# Tuning an antibody against a HicA family toxin

The starting design is an antibody Fv, a pair of heavy-chain and light-chain variable domains, modelled against a bacterial HicA toxin from a type II toxin-antitoxin system. All structures and binding effects here are computational predictions that experiments would have to confirm.

Target sequence: MPLKPLPYREVKRRLEAAGFGEVSQKGSHVKFAKSTDEGTRTAIVPRHREITIGTLGSILRQAGISVEEFEGL

Starting design: VH: QVQLVQSGAEVKKPGASVKVSCKASGYTITDFPTHWVRQAPGQGLEWMGYIVAAQGYTEYNQKFKDRVTMTRDTSTSTVYMELSSLRSEDTAVYYCARQSENPAKSHYWGQGTLVTVSS VL: DVVMTQSPLSLPVTLGQPASISCRSSQSLVNNNGSNNLHWFQQRPGQSPRRLIYKASKRLSGVPDRFSGSGSGTDFTLKISRVEAEDVGVYYCSQSLDWLFTFGGGTKVEIK

Predicted starting complex, target first:
């Protein structure tokens, strides 16, 4: 399933469904984190009406979430 | 192989600025934060901040907040750290570093860049 | 900001004897799942730092079992059960809670 652009609220919802929580905000960027057995995973998500495919791809790699996992959330 | 290669040593006068580069290979710099850590002669390691290259997002140690700027150029896989209003106590080796995605592995460090600030 | 305080700053040790290094953080390093985001690094002369211990007590692969870490919350200890010549260097504690790196001032271990 290919990624598509998504609004901030949807990206937040899916990250939260994957066990991430909001840690802090700096300007228009929100830091999300999840503690795992391998360590802490962190992703930086811009609060935009539309998060581009490129940015979303980077967010997923930061979070350690595959596209397949993300699309199932 | 993950590799971080930094720009060469620099000599600066007080009040000047320095910009150190860190070129990454073996991975995509938008996938991991890049940290900057310095070590003054005979002193311990001092964390300066990090940049998340994809978003350009930065967090800085409060000590440096007003003088440090971290930037990136994703097309050349390079991050930069600029320190302004240099003082003699800013003489140090400056390292870029990337955390391993697995906490059971060591971090990846650049070779270090000596910045000497002298009158 | 989190402040990491190490003691002692200098630790001369007789070869084959134990060494103990303390680290205190100004804030608890316990994360949501109960683990401690405290690491120990070794910097041998002329080398970049390498991590020895992660999550306060877990050794990285290839680190001799004479190295052990303990502690929780704000107080942590690195021990070397029998110091060897190759253990000379500076040891740092560091926290990496949520991507942040804050190092202690370092403890220089040397053979007397």
């Amino acid at each position: 399933m290919p990624l598509k652009p998504l609004p901030y609220r949807e990206v937040k919802r899916r990250l939260e469904a994957a066990g991430f929580g909001e840690v802090s905000q700096k300007g228009s960027h929100v830091k999300f984190a999840k503690s795992t057995d391998e360590g802490t995973r962190t992703a930086i998500v811009p609060r935009h009406r539309e998060i581009t495919i490129g940015t979303l791809g980077s967010i997923l790699r930061q979070a350690g979430i595959s596209v397949e996992e993300f699309e199932g959330l | 192989q993950v590799q971080l290669v930094q720009s060469g040593a620099e000599v600066k006068k007080p009040g000047a600025s320095v910009k150190v580069s860190c070129k990454a290979s073996g991975y995509t710099i938008t996938d991991f934060p890049t940290h900057w850590v310095r070590q003054a002669p005979g002193q311990g390691l001092e964390w300066m901040g990090y940049i998340v290259a994809a978003q350009g997002y930065t967090e800085y140690n409060q000590k440096f907040k007003d003088r440090v700027t971290m930037t990136r150029d994703t097309s050349t896989s390079t991050v930069y750290m600029e320190l302004s209003s240099l003082r003699s106590e800013d003489t140090a080796v400056y390292y870029c570093a990337r955390q391993s995605e697995n906490p059971a592995k060591s971090h990846y460090w650049g070779q270090g860049t000596l910045v000497t600030v002298s009158s | 900001d989190v402040v990491m305080t190490q003691s002692p700053l200098s630790l001369p040790v007789t070869l084959g004897q134990p060494a103990s290094i303390s680290c205190r953080s100004s804030q608890s390093l316990v994360n949501n799942n109960g683990s401690n985001n405290l690491h120990w690094f070794q910097q041998r002369p002329g080398q970049s730092p390498r991590r020895l211990i992660y999550k306060a007590s877990k050794r990285l692969s290839g680190v001799p079992d004479r190295f052990s870490g303990s502690g929780s919350g704000t107080d942590f200890t690195l021990k070397i059960s029998r110091v060897e010549a190759e253990d000379v260097g500076v040891y740092y504690c560091s926290q990496s809670l949520d991507w942040l790196f804050t190092f202690g001032g370092g403890t220089k271990v040397e053979i007397k």

Residues are numbered sequentially along each chain, without an antibody numbering scheme.

The heavy-chain CDR-H2 loop lies across the target's strands. Its V52, Q55 and Y57 gather around target I44, while T58 hydrogen-bonds to target K26 and E59 forms a salt bridge with target K31. Heavy-chain D31 pairs with R61 on a target helix. Heavy-chain P103 and light-chain K55 reach the target loop spanning T36 to G39.

Each design is compared with the parent, the best design up to that point.

## 1. Heavy-chain Q55F + light-chain W99Y

Heavy-chain Q55 rests against target H29 and I44, hydrogen-bonding to the I44 backbone and to Q62. Light-chain W99, in CDR-L3, has no persistent contact.

The pair is expected to hurt binding. F55 keeps H29 and I44 and reaches target P46 and T55, but loses the hydrogen bonds, while Y99 meets target T42. A rigid ring may fit poorly at 55, though either substitution could be responsible.

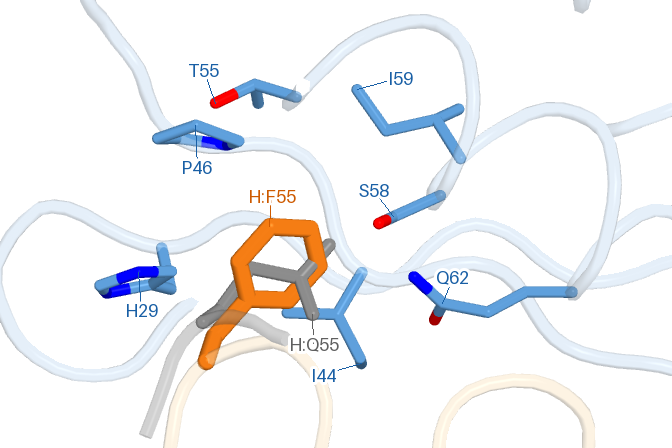
Heavy-chain Q55F near target H29, I44, P46 and Q62, with the old side chain in gray, the new one in orange and target residues in blue. The close-ups each come from a single predicted structure, whose polar contacts are dashed; the text goes by what most predictions agree on, which may be fewer bonds.

## 2. Heavy-chain Y57N

Y57 lies against target K26, H29 and I44.

This substitution is expected to hurt badly, and the model no longer places the antibody with confidence. Asparagine is probably too small and polar to replace a ring that covers a lysine's hydrocarbon stem, a histidine and an isoleucine.

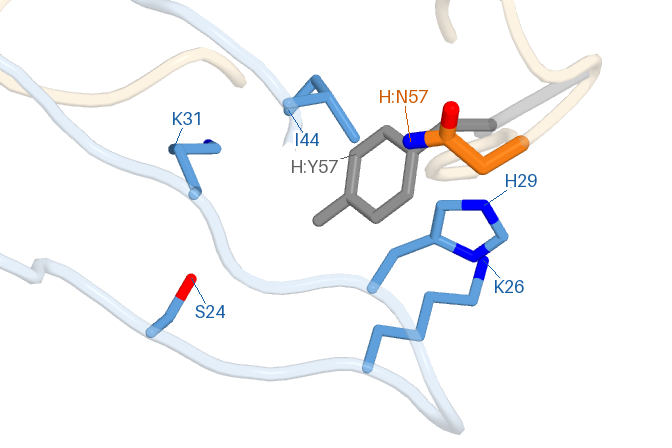
Heavy-chain Y57N laid onto the parent's pose, beside target K26, H29 and I44.

## 3. Heavy-chain Y50H

Y50, in CDR-H2, only grazes target K31.

Histidine here is expected to hurt. It makes no lasting target contact, but so small a loss hardly explains the result. Tyrosine may help support the neighboring loops.

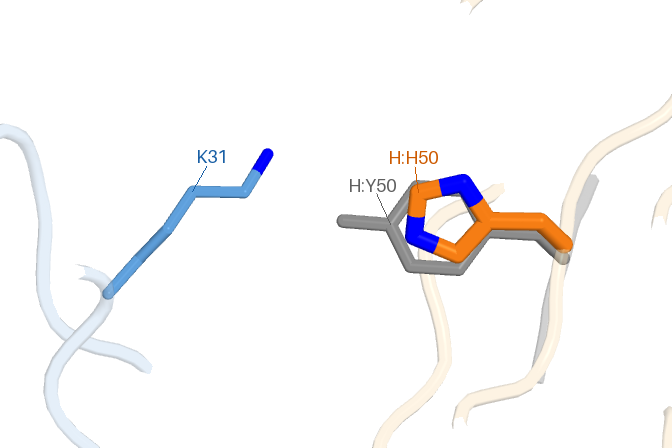
Heavy-chain Y50H with target K31.

## 4. Light-chain D98K

D98, in CDR-L3, makes only marginal contact with target K31.

The charge reversal is expected to help, and this design becomes the parent. K98 leans against target V23, and its backbone hydrogen-bonds to target K31. Elsewhere, light-chain N33 bonds to the target T36 backbone and light-chain W99 meets target Q62. The benefit probably comes from lysine's long hydrocarbon stem and a resettled loop, since charge alone would favor aspartate near K31.

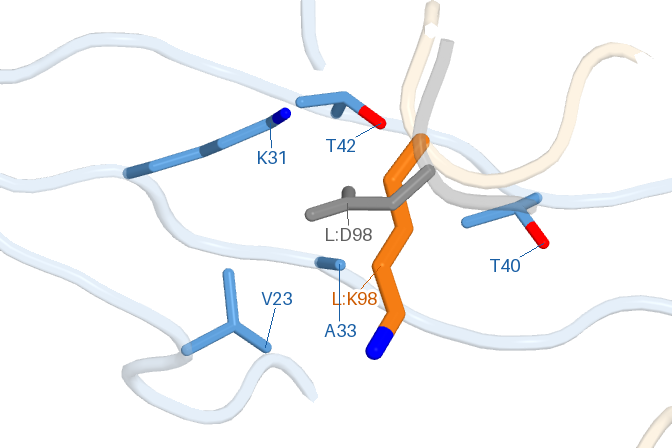
Light-chain D98K among target V23, K31, A33, T40 and T42.

## 5. Heavy-chain V52N + Y57N + E101P

V52 touches target I44, Y57 covers target K26, H29 and I44, and E101 in CDR-H3 brushes target R41.

Together they are expected to hurt severely, leaving no reliable binding pose. Y57N was damaging alone and could account for this. Making position 52 polar and constraining CDR-H3 with proline may add to the cost, but neither is isolated.

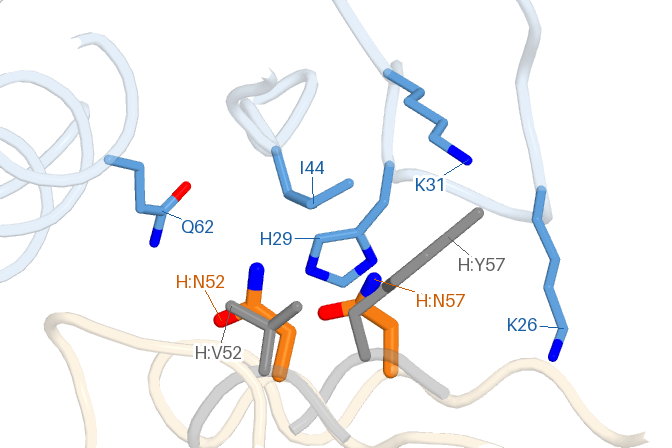
Heavy-chain Y57N and V52N laid onto the parent's pose, near target K26, H29 and I44.

## 6. Heavy-chain D31Y + light-chain N31D + K98R

Heavy-chain D31 forms the salt bridge with target R61. Light-chain N31 skims target S35 and T40, while K98 contacts target V23 and K31.

This combination is also expected to hurt a great deal. No dependable pose emerges, so there are no new contacts to interpret. The substitutions alter charge or shape at separate sites, and the blame cannot be assigned.

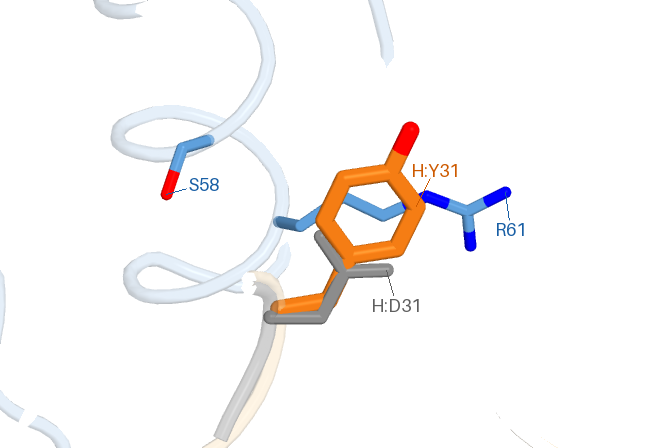
Heavy-chain D31Y beside target S58 and R61.

## 7. Heavy-chain D31W + Q55M + light-chain N37D

Heavy-chain D31 pairs with target R61, and Q55 contacts target H29, I44 and Q62. Light-chain N37, in CDR-L1, has no regular partner.

The set is expected to help, and all three substitutions pass into the new parent. W31 lies against R61 without the salt bridge, M55 touches H29, I44 and P46, and light-chain D37 hydrogen-bonds to the side chain and backbone of target T40. Heavy-chain T30, F32 and P33 also engage the target helix at S58, R61 and Q62, although the hydrogen bonds gained in design 4 drop out.

Tryptophan offers a broad face to arginine's flat, charged end, and flexible methionine can mold to a nonpolar patch. Both are plausible contributors, but the credit belongs to the group.

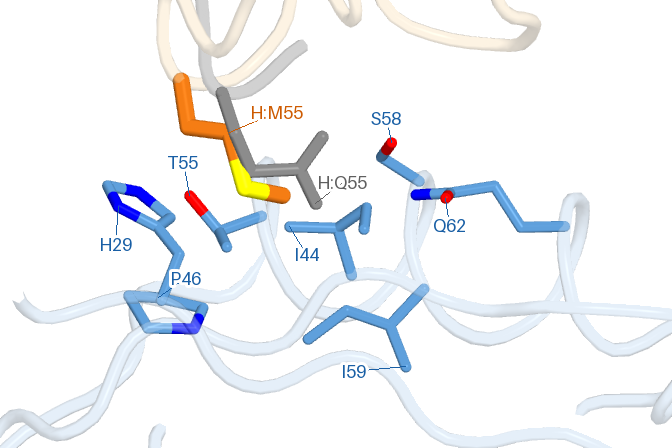
Heavy-chain Q55M with target H29, I44, P46 and nearby helix residues.

## 8. Light-chain D37I

Light-chain D37 holds target T40 through hydrogen bonds.

Isoleucine is expected to make little difference, so the parent keeps aspartate. I37 rests against target G39. Light-chain S35 and L97 gain hydrogen bonds to target D37 and T40, while other light-chain contacts with target S35, T36 and E38 disappear. This region seems able to trade one arrangement for another.

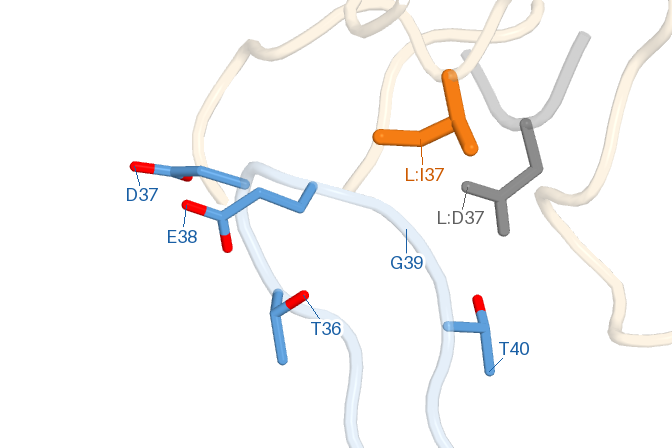
Light-chain D37I beside the target stretch from T36 to T40.

## 9. Heavy-chain N102D + light-chain D37E

Heavy-chain N102, in CDR-H3, touches target E38, and light-chain D37 bonds to target T40.

These substitutions are expected to hurt. D102 loses its contact, plausibly because it and E38 repel each other. E37 still hydrogen-bonds to T40 but no longer to its backbone, and light-chain N32 loses a bond to target S35. Since position 37 tolerated isoleucine, N102D is the likelier culprit, though it is not tested alone.

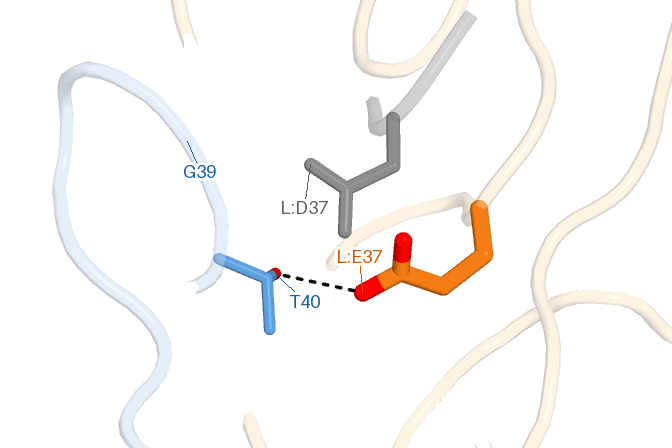
Light-chain D37E with target G39 and T40.

## 10. Heavy-chain M55R

M55 sits against target H29, I44 and P46.

Arginine is expected to hurt sharply, and the predicted pose becomes uncertain. This largely nonpolar patch accommodated neutral glutamine as well as methionine, so the likely problem is burying a bulky, charged group.

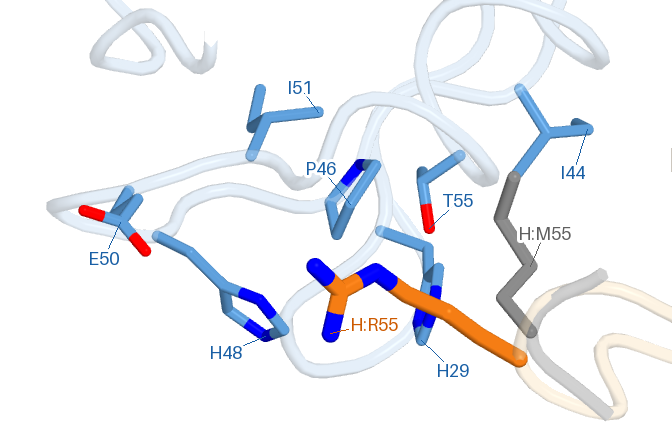
Heavy-chain M55R laid onto the parent's pose, near target H29, I44 and P46.

## 11. Heavy-chain F32W + light-chain F101W

Heavy-chain F32, in CDR-H1, contacts target R61. Light-chain F101, in CDR-L3, makes no sustained target contact.

The larger rings are expected to help, and both are carried forward. W32 stays against R61, while W101 remains out of contact. Light-chain S35, L97 and K98 gain contacts with target D37, T40 and V23, as heavy-chain P33 and P103 lose theirs. W32 may cover the arginine better, or W101 may adjust how the loops sit, and the pair cannot be separated.

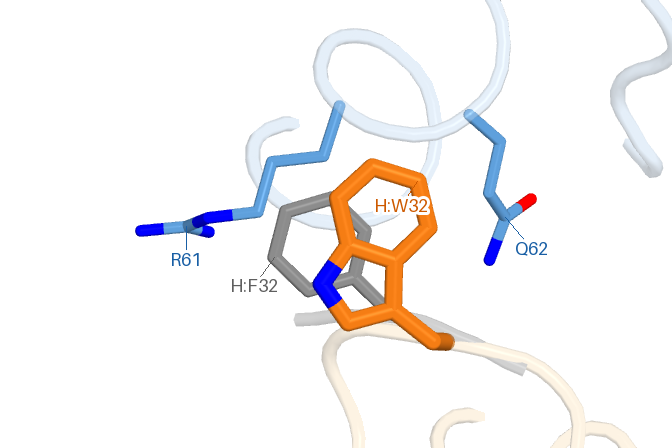
Heavy-chain F32W beside target R61 and Q62.

## 12. Heavy-chain Y57N

In the current parent, Y57 still spans target K26, H29 and I44.

Once again, asparagine is expected to hurt greatly, and the model cannot settle on a pose. The gains elsewhere apparently do not make up for losing this ring.

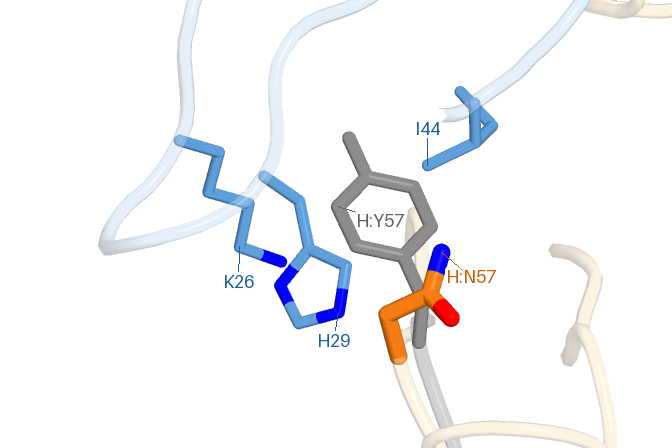
Heavy-chain Y57N laid onto the current parent's pose, with target K26, H29 and I44.

## 13. Heavy-chain W31D

W31 lies against target R61, and this substitution restores the starting residue.

The reversion is expected to hurt substantially. The salt bridge returns, but heavy-chain W32 loses R61, M55 loses target P46 and light-chain N33 loses target T36. This isolates the value of W31 in the current parent, where its broad surface seems to seat the neighbors better than an exposed charge pair does. Tyrosine appeared here in design 6, but alongside other substitutions, so whether another ring would serve remains open.

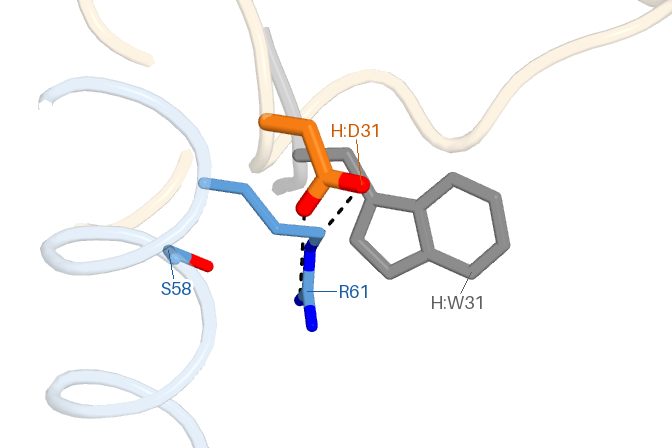
Heavy-chain W31D with target S58 and R61.

## 14. Heavy-chain W32Q

W32 also rests against target R61.

With glutamine, the change is expected to hurt considerably. Q32 makes only glancing contact with R61 and Q62. Heavy-chain T30 loses its bond to target S58 and M55 loses target H29, while P103 gains contacts around target E38 to R41. Phenylalanine and tryptophan both hold R61, suggesting that a ring here steadies the antibody against the helix.

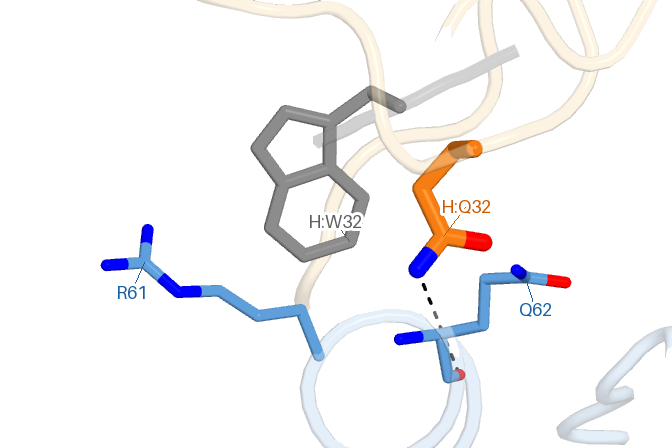
Heavy-chain W32Q near target R61 and Q62.

## 15. Light-chain K98R + L100A

K98 touches target V23 and bonds through its backbone to target K31, which L100 only just reaches.

The pair is expected to hurt. R98 keeps the backbone bond and contacts target V23, K31 and A33, but A100 has no stable contact and light-chain S35 loses its bond to the target D37 backbone. Arginine may crowd K31, or alanine may leave CDR-L3 less supported. Wider contact at 98 does not rescue the design.

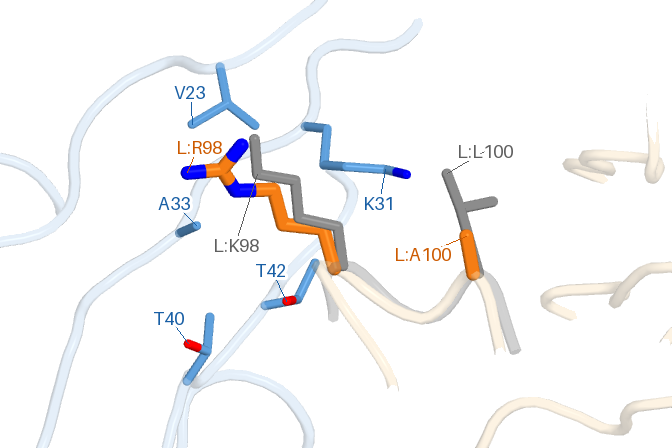
Light-chain K98R and L100A with target V23, K31, A33, T40 and T42.

## What this target wants

The best overall is design 11, which carries heavy-chain D31W + F32W + Q55M and light-chain N37D + D98K + F101W. It is predicted to bind far better than the starting design, with a confidently modelled interface.

Final design: VH: QVQLVQSGAEVKKPGASVKVSCKASGYTITWWPTHWVRQAPGQGLEWMGYIVAAMGYTEYNQKFKDRVTMTRDTSTSTVYMELSSLRSEDTAVYYCARQSENPAKSHYWGQGTLVTVSS VL: DVVMTQSPLSLPVTLGQPASISCRSSQSLVNNNGSNDLHWFQQRPGQSPRRLIYKASKRLSGVPDRFSGSGSGTDFTLKISRVEAEDVGVYYCSQSLKWLWTFGGGTKVEIK

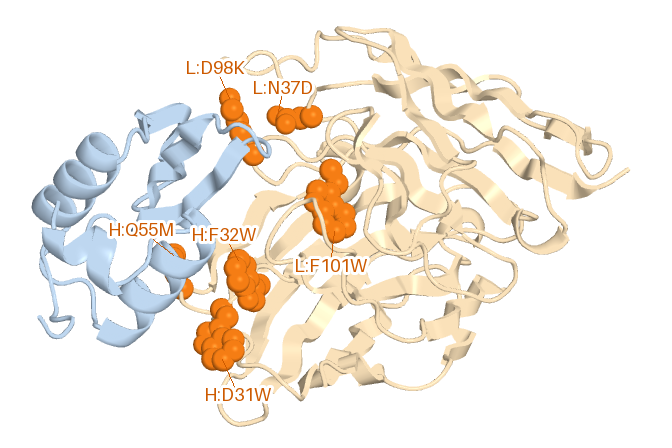
The final complex, with the target in pale blue, the antibody in pale orange and side chains that differ from the start as orange spheres.

The predictions favor aromatic cover for target R61, with tryptophan at heavy-chain 31 and a ring, tryptophan in the best design, at 32. Over the strand patch of target K26, H29, I44 and P46, they favor heavy-chain Y57 beside a flexible, uncharged residue such as M55. Heavy-chain T58 and E59 retain polar links to target K26 and K31, and Y50 is worth keeping despite its minimal contact.

On the light chain, they favor lysine over aspartate at 98, next to target V23. CDR-L1 follows the target's S35 to T40 stretch with mostly polar side chains, though light-chain 37 accepts either aspartate or isoleucine.

The clearest things to avoid, by these predictions, are aspartate at heavy-chain 31, glutamine at 32, arginine at 55 and asparagine at 57. More tentatively, keep added negative charge away from target E38.